# Nanobody variants against bacterial methylenetetrahydrofolate reductase

The target is bacterial methylenetetrahydrofolate reductase, possibly a single domain of it: MENEHKEDDIKYLKQKVDSGVDFLTTQMFFDNDIHYNFLYRIREAGITVPVLPGIMPITSARQMKRSCELSGTVFPRRFQAILDRFGDSPKAMEQAGIAYATDQIIDLLANGVKNIHIYSMNRPEVAAAIMHNISEIIQC

The starting nanobody, numbered sequentially rather than by an antibody scheme: QLQLVESGGGLVQAGGSMRLSCAASGSIINYSMGWHRQAPGKQRELVAAIQLDNTYYDDSVKGRFTISRDNTKNTVYLQMNSLKVEDTAVYYCARSGGYSNLYKYWGQGTQVTVSS

Backbone model:
């Protein structure tokens, strides 16, 4: 639905950055290569402002399936397997979603991303669990 | 092509309340949605934004304005309470365009006039 103009999105981004945008934030993603490919594309186009990736811990399969249907987001095979196996078990799905988001964040940090936004979805205990999981890593 | 249509503006006395609506012709669920305003002689400014569970408010409206969304209706709202004359402006709804959250699609705007 909104995908038919993705090439024009890079041109539009360049225009807005040239007119004074100082940084970018992103939608959520579940495959870090989406973020790395976006960075490569915008850097190739001469856009050098910082980019803050948005990480969404998935705590319910219903929430994510609805988001995917409306946005056309493609889940990686690893994440789809988690949803298929644990999506009907609310506590297990929450635990798995926190672990998956933690792994995404560690990978981003290891690849030089310095600032990350975590969507809390009004669940501060989820964000706190992620922060606990990475508390030593972020000291480096 | 995504269309955004604002409604709910008009004339209100200072201290009053007003609710703006923004109906989108397509999905808003993962996108940043923002309410902006432009007063005469000023630049357009972001007033409030919402993306999933995260909200932002300009300091001039914190505690008075509330942004919300109804994803099943593809509609974003701005509840404006304790209105002041300086809130007088054309209010625009915007949606981000893609993976970045930069605003790309804009409505035509709705006038809000706060009289003393």
């Amino acid at each position: 639905m909104e995908n038919e103009h993705k090439e024009d999105d890079i041109k539009y981004l360049k225009q807005k950055v040239d007119s004074g945008v100082d940084f970018l934030t992103t939608q959520m993603f579940f495959d870090n290569d989406i973020h790395y490919n976006f960075l490569y594309r915008i850097r190739e186009a001469g856009i050098t402002v910082p980019v803050l990736p948005g990480i969404m811990p998935i705590t319910s399969a219903r929430q994510m399936k609805r988001s995917c249907e409306l946005s056309g987001t493609v889940f990686p095979r690893r994440f789809q397997a988690i949803l298929d196996r644990f999506g009907d078990s609310p506590k297990a799905m929450e635990q798995a979603g926190i672990a998956y988001a933690t792994d995404q964040i560690i990978d981003l940090l290891a690849n030089g991303v310095k600032n990350i936004h975590i969507y809390s979805m009004n669940r501060p205990e989820v964000a706190a669990a992620i922060m606990h999981n990475i508390s030593e890593i972020i000291q480096c | 092509q995504l269309q955004l249509v604002e409604s709910g503006g008009g004339l209100v006395q200072a201290g009053g309340s007003m609710r703006l609506s923004c109906a989108a012709s397509g999905s808003i669920i993962n996108y940043s949605m923002g309410w902006h305003r432009q007063a005469p002689g000023k630049q357009r400014e972001l007033v409030a934004a919402i993306q999933l569970d995260n909200t932002y408010y300009d300091d001039s409206v914190k505690g008075r304005f509330t942004i919300s969304r109804d994803n099943t209706k593809n509609t974003v709202y701005l509840q404006m309470n304790s209105l002041k004359v300086e809130d007088t402006a054309v209010y625009y709804c915007a949606r981000s365009g893609g993976y970045s959250n930069l605003y790309k699609y804009w409505g035509q705007g709705t006038q809000v006039t706060v009289s003393s």

All structures and binding outcomes here are computed predictions, with nothing measured.

## CDR2 and CDR3 around target Thr25 to Met28

Round 1. With Leu52Tyr, the predicted association with the target improves greatly. In CDR2, Leu52 rests against target Tyr119 and Met121. The tyrosine keeps the Tyr119 contact, reaches target Met28 and Met56, and hydrogen-bonds to the Met28 backbone. A ring with a polar tip plausibly suits this mostly hydrophobic patch, even though binder Asp53 loses its bonds to target Ser120. This variant becomes the reference, the design that subsequent swaps are made on and compared with.

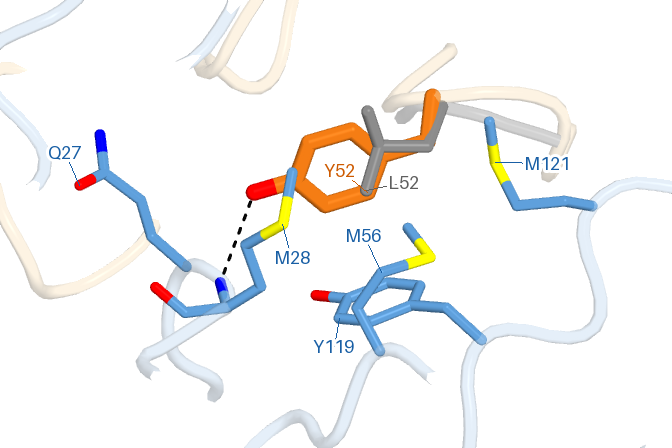
Leu52Tyr, with the old side chain gray, the new one orange, and target residues including Met28, Met56 and Tyr119 blue. Dashes in these pictures mark polar contacts in a single prediction; the text goes by what most predictions agree on, which may be fewer bonds.

Round 2. On this prediction, Asn54Met plus Asn101Tyr would make binding much weaker. In the reference, Asn54 hydrogen-bonds to target His117, while Asn101 in CDR3 bonds to target Thr25 and the Thr26 backbone. The variant cannot be placed reliably on the target. Bulkier side chains may disrupt these short polar links, but neither swap can be blamed alone.

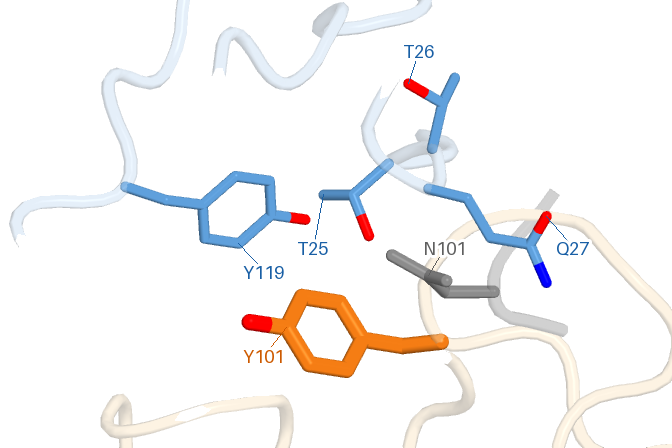
Asn101Tyr overlaid on the reference pose, near target Thr25, Thr26 and Tyr119.

Round 3. After Tyr52Ala, the predicted affinity is far lower. Alanine touches only target Met121, giving up the backbone bond and the packing against target Met28, Met56 and Tyr119. Binder Asn54 picks up contacts nearby, but these apparently cannot replace the ring.

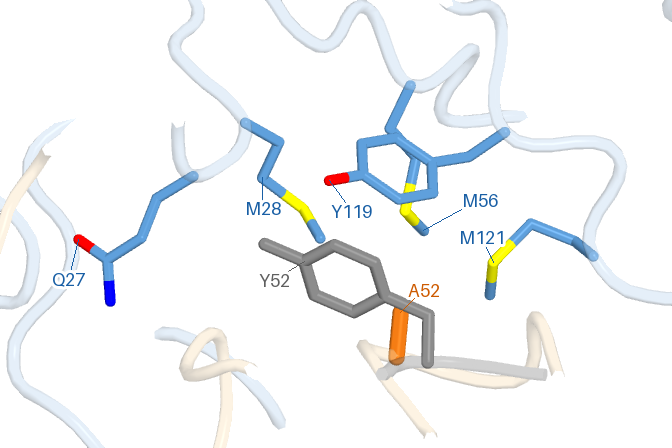
Tyr52Ala beside target Met28, Met56, Tyr119 and Met121.

Round 4. With Ser100Lys, the modelled association deteriorates sharply. Ser100 in CDR3 hydrogen-bonds to target Asp8 through both backbone and side chain, and lies against target Phe38. Lysine might look like a good partner for an aspartate, but no dependable pose emerges. Its length may be the problem.

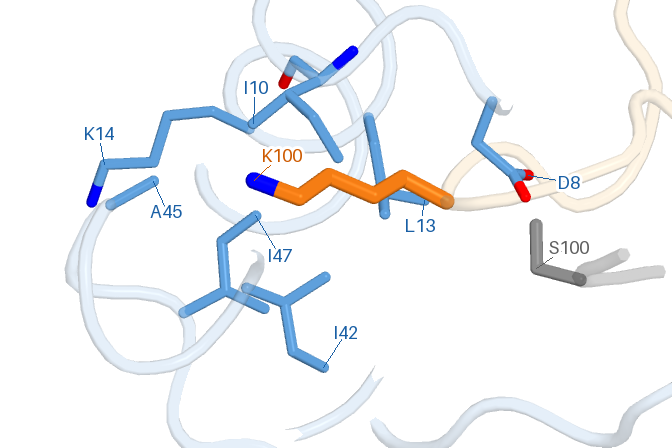
Ser100Lys overlaid on the reference pose, near target Asp8, Leu13 and Lys14.

Round 5. On this prediction, Tyr99Phe would make binding much weaker. Tyr99 in CDR3 nestles among target Thr26, Gln27, Phe29, Ile34, His35 and Phe38, with side-chain hydrogen bonds to Thr26 and His35. Without the hydroxyl, the pose shifts and the ring lies against target Leu13, Leu24, Thr26 and Phe38. The hydroxyl probably helps hold the loop in register.

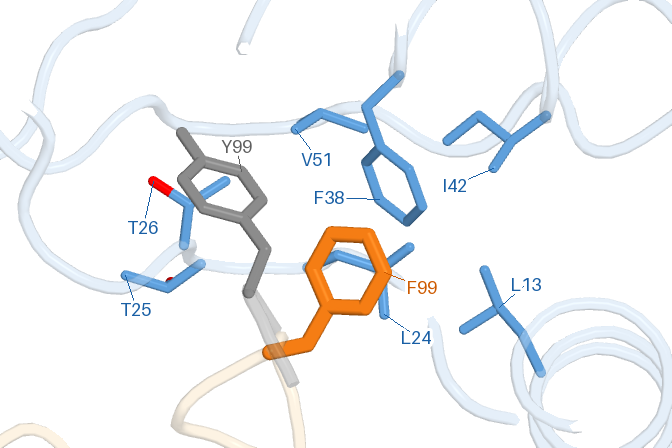
Tyr99Phe near target Leu13, Leu24, Thr26 and Phe38, with the reference binder overlaid on the new pose.

Round 6. After Tyr52Val, the computed affinity is far lower. Valine still touches target Met28, but loses the bond to its backbone and the contacts with target Met56 and Tyr119. A short hydrophobic side chain seems unable to span this patch.

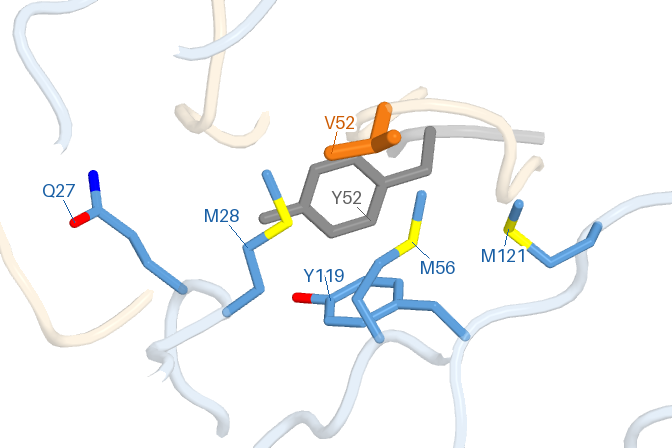
Tyr52Val beside target Met28, Met56 and Tyr119.

## Polar and aromatic contacts across the three loops

Round 7. With Asn30Asp, the predicted association deteriorates severely. Asn30 in CDR1 hydrogen-bonds to target Gln27, Ser71 and Thr73. Aspartate has nearly the same shape, but adds a charge and lacks the amide's hydrogen-bond donor. Either could matter, and the variant's placement is too uncertain to tell which.

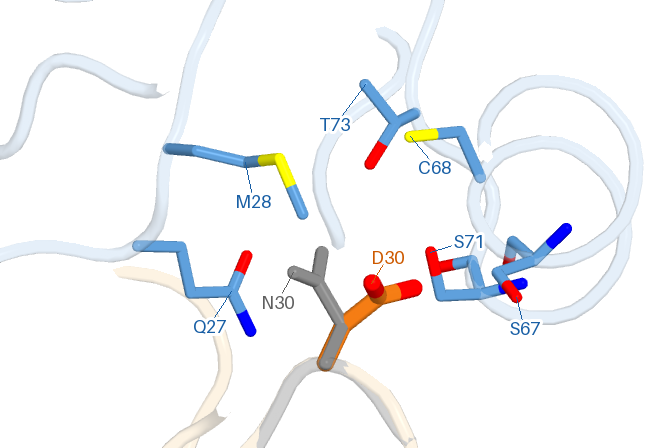
Asn30Asp overlaid on the reference pose, near target Gln27, Ser71 and Thr73.

Round 8. On this prediction, Tyr52Phe plus Ser100Val would make binding much weaker. Phe52 keeps the ring's packing but loses the bond to the target Met28 backbone. Val100 touches target Leu24 and Phe38 but no longer bonds to target Asp8. Each swap removes a hydroxyl, and this round cannot separate their costs.

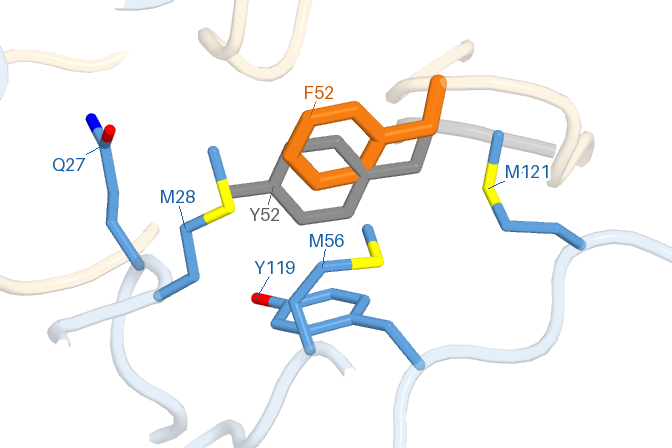
Tyr52Phe beside target Met28, Met56, Tyr119 and Met121.

Round 9. After Tyr99Leu, the expected affinity is far lower. There is no trustworthy pose to inspect, but leucine offers neither the aromatic ring nor the hydroxyl that bonds to target Thr26 and His35. Together with the phenylalanine result, this suggests that hydrophobic bulk is not enough here.

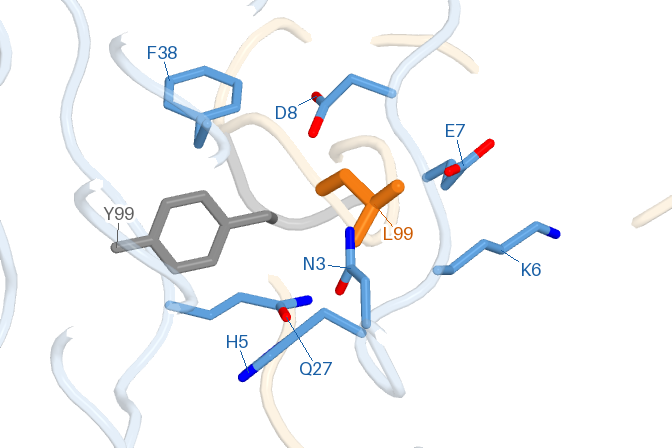
Tyr99Leu overlaid on the reference pose, near target Lys6, Asp8, Gln27 and Phe38.

Round 10. With Tyr103Trp, the modelled association deteriorates. Tyr103 in CDR3 bonds through its backbone to target Tyr12. The variant docks differently, with Trp103 against target Ser71 and Gly72 and bonded to the backbone of target Cys68 and Ser71. These new contacts belong to another arrangement, so they should not be read as additions to the old interface.

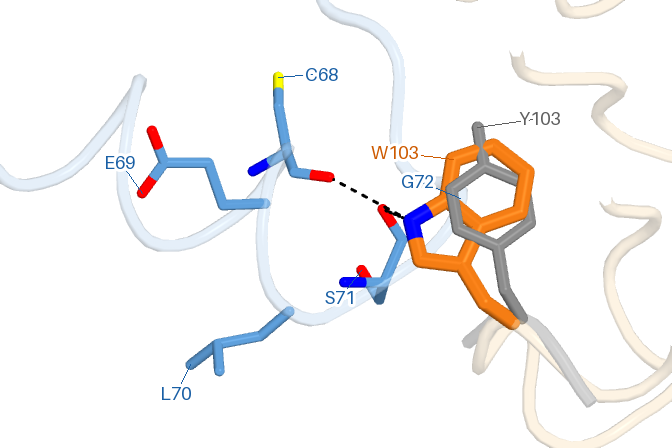
Tyr103Trp near target Cys68, Ser71 and Gly72, with the reference binder overlaid on the new pose.

Round 11. On this prediction, Ser100Asp would make binding much weaker. The variant has no reliable placement, but a carboxylate where serine bonds to target Asp8 would plausibly be repelled. Since lysine also fares badly, the position may need something small and neutral. The reference still carries only Leu52Tyr.

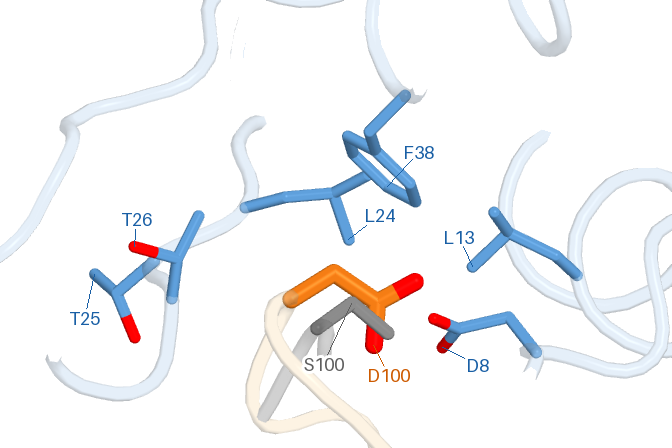
Ser100Asp overlaid on the reference pose, near target Asp8, Leu24 and Phe38.

## Around target Leu70 and the Tyr119 loop

Round 12. After Ile29Tyr plus Asn54Asp, the predicted affinity is higher. In CDR1, Ile29 touches target Ser67 and Leu70, whereas Tyr29 keeps only Leu70. Asp54 trades the bond to target His117 for packing against target Tyr119 and Ser120, with hydrogen bonds to the Ser120 side chain and the backbone of Ser120 and Met121. Carboxylates pair well with backbone amides and hydroxyls, which makes Asp54 a tempting explanation, but neither swap is tested alone. Both enter the reference.

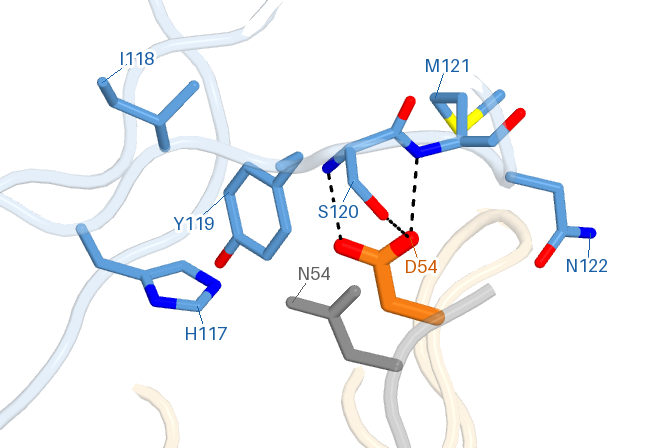
Asn54Asp beside target His117, Tyr119, Ser120 and Met121.

Round 13. With Tyr52Phe alone, the computed association deteriorates sharply. Both rings contact target Met28, Met56, Tyr119 and Met121, but phenylalanine cannot bond to the Met28 backbone. Binder Asp54 also loses its bonds to the target backbone. This comparison isolates the hydroxyl, which may both anchor the ring and help position its neighbours.

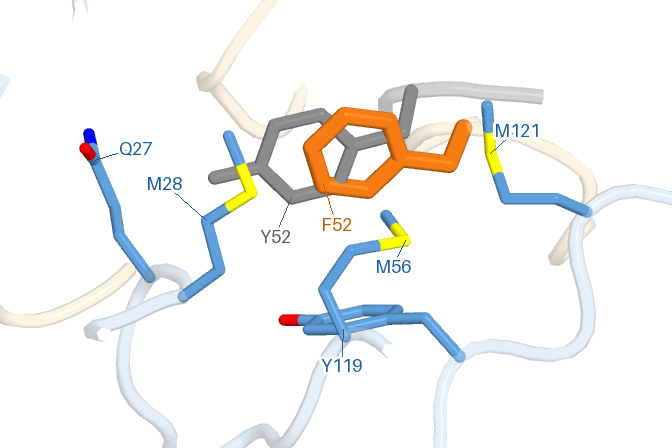
Tyr52Phe among target Gln27, Met28, Met56, Tyr119 and Met121.

## Loop flanks and target Asp9 and Gln27

Round 14. On this prediction, Tyr56Glu would leave binding about the same. Neither residue makes a persistent target contact from this CDR2 position, which probably explains the tolerance. The reference keeps Tyr56.

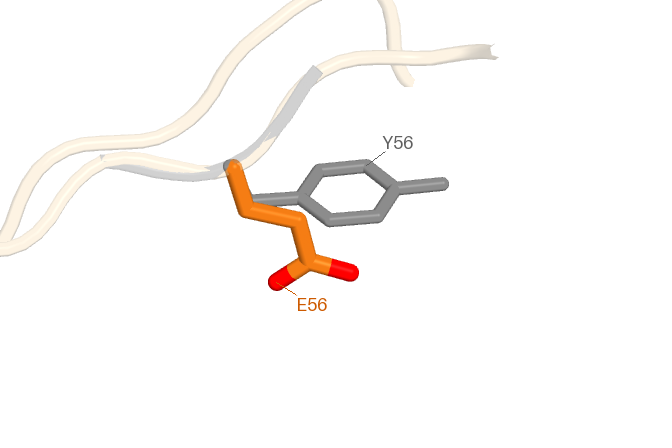
Tyr56Glu, with no target residue near enough to draw.

Round 15. After Asn30Gly plus Lys104Arg, the expected affinity is far lower. Gly30 keeps a backbone bond to target Gln27 but loses the packing against it, and binder Asn71 leaves target Leu70. In CDR3, Arg104 preserves the salt bridge to target Asp9 and the contact with Tyr12, and also touches target Asp8. Glycine may loosen CDR1, though arginine cannot be cleared of a role.

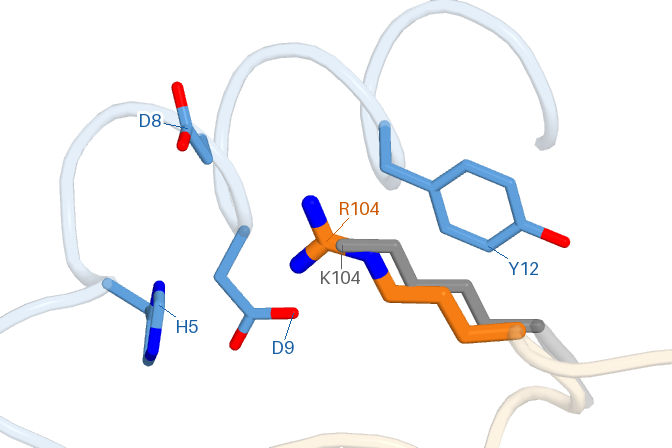
Lys104Arg beside target Asp8, Asp9 and Tyr12.

Round 16. With Ser32Leu, the predicted association improves. Neither side chain at this CDR1 position steadily touches the target, so the contacts do not explain the gain. The swap joins the reference.

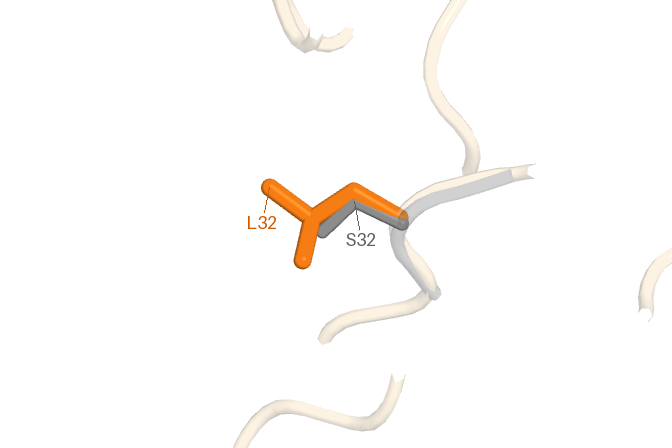
Ser32Leu, with no target residue near enough to draw.

## The whole interface

The best design of the series carries Ile29Tyr, Ser32Leu, Leu52Tyr and Asn54Asp. It is predicted to bind far better than the start, and its interface is modelled with confidence.

Its sequence: QLQLVESGGGLVQAGGSMRLSCAASGSIYNYLMGWHRQAPGKQRELVAAIQYDDTYYDDSVKGRFTISRDNTKNTVYLQMNSLKVEDTAVYYCARSGGYSNLYKYWGQGTQVTVSS

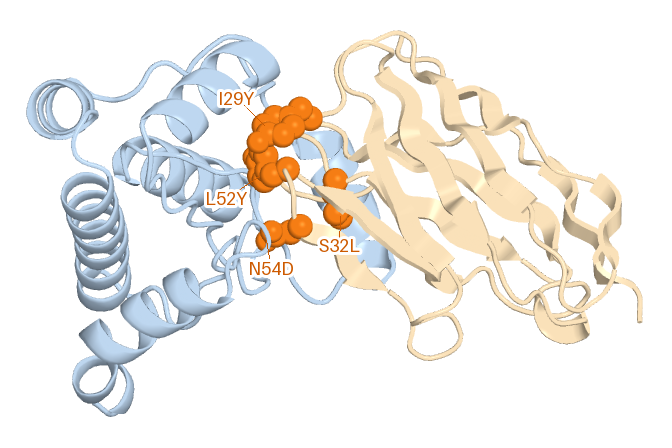
The final complex, with the target pale blue, the binder pale orange and the side chains that differ from the start as orange spheres.

The predictions favor tyrosine at binder positions 52 and 99, where a ring packs and a hydroxyl hydrogen-bonds: Tyr52 to the target Met28 backbone, and Tyr99 to target Thr26 and His35. They also favor small, neutral, polar residues nearby, with Asn30 by target Gln27 and Ser71, and Ser100 facing target Asp8.

In the rest of CDR3, the modelled interface uses Asn101 along target Thr25 and Thr26, hydrophobic Leu102 against the target's Tyr12 helix, and positive Lys104 opposite target Asp9, although none is varied alone. Tyr29 and Asp54 are favored as a pair, and Leu32 is favored without a direct contact.

The predictions argue against shrinking the tyrosines at 52 and 99 or removing their hydroxyls, and against lysine or aspartate at 100, aspartate at 30 and tryptophan at 103. On this surface, even a conservative swap can be costly in the models when it removes a hydrogen-bond partner.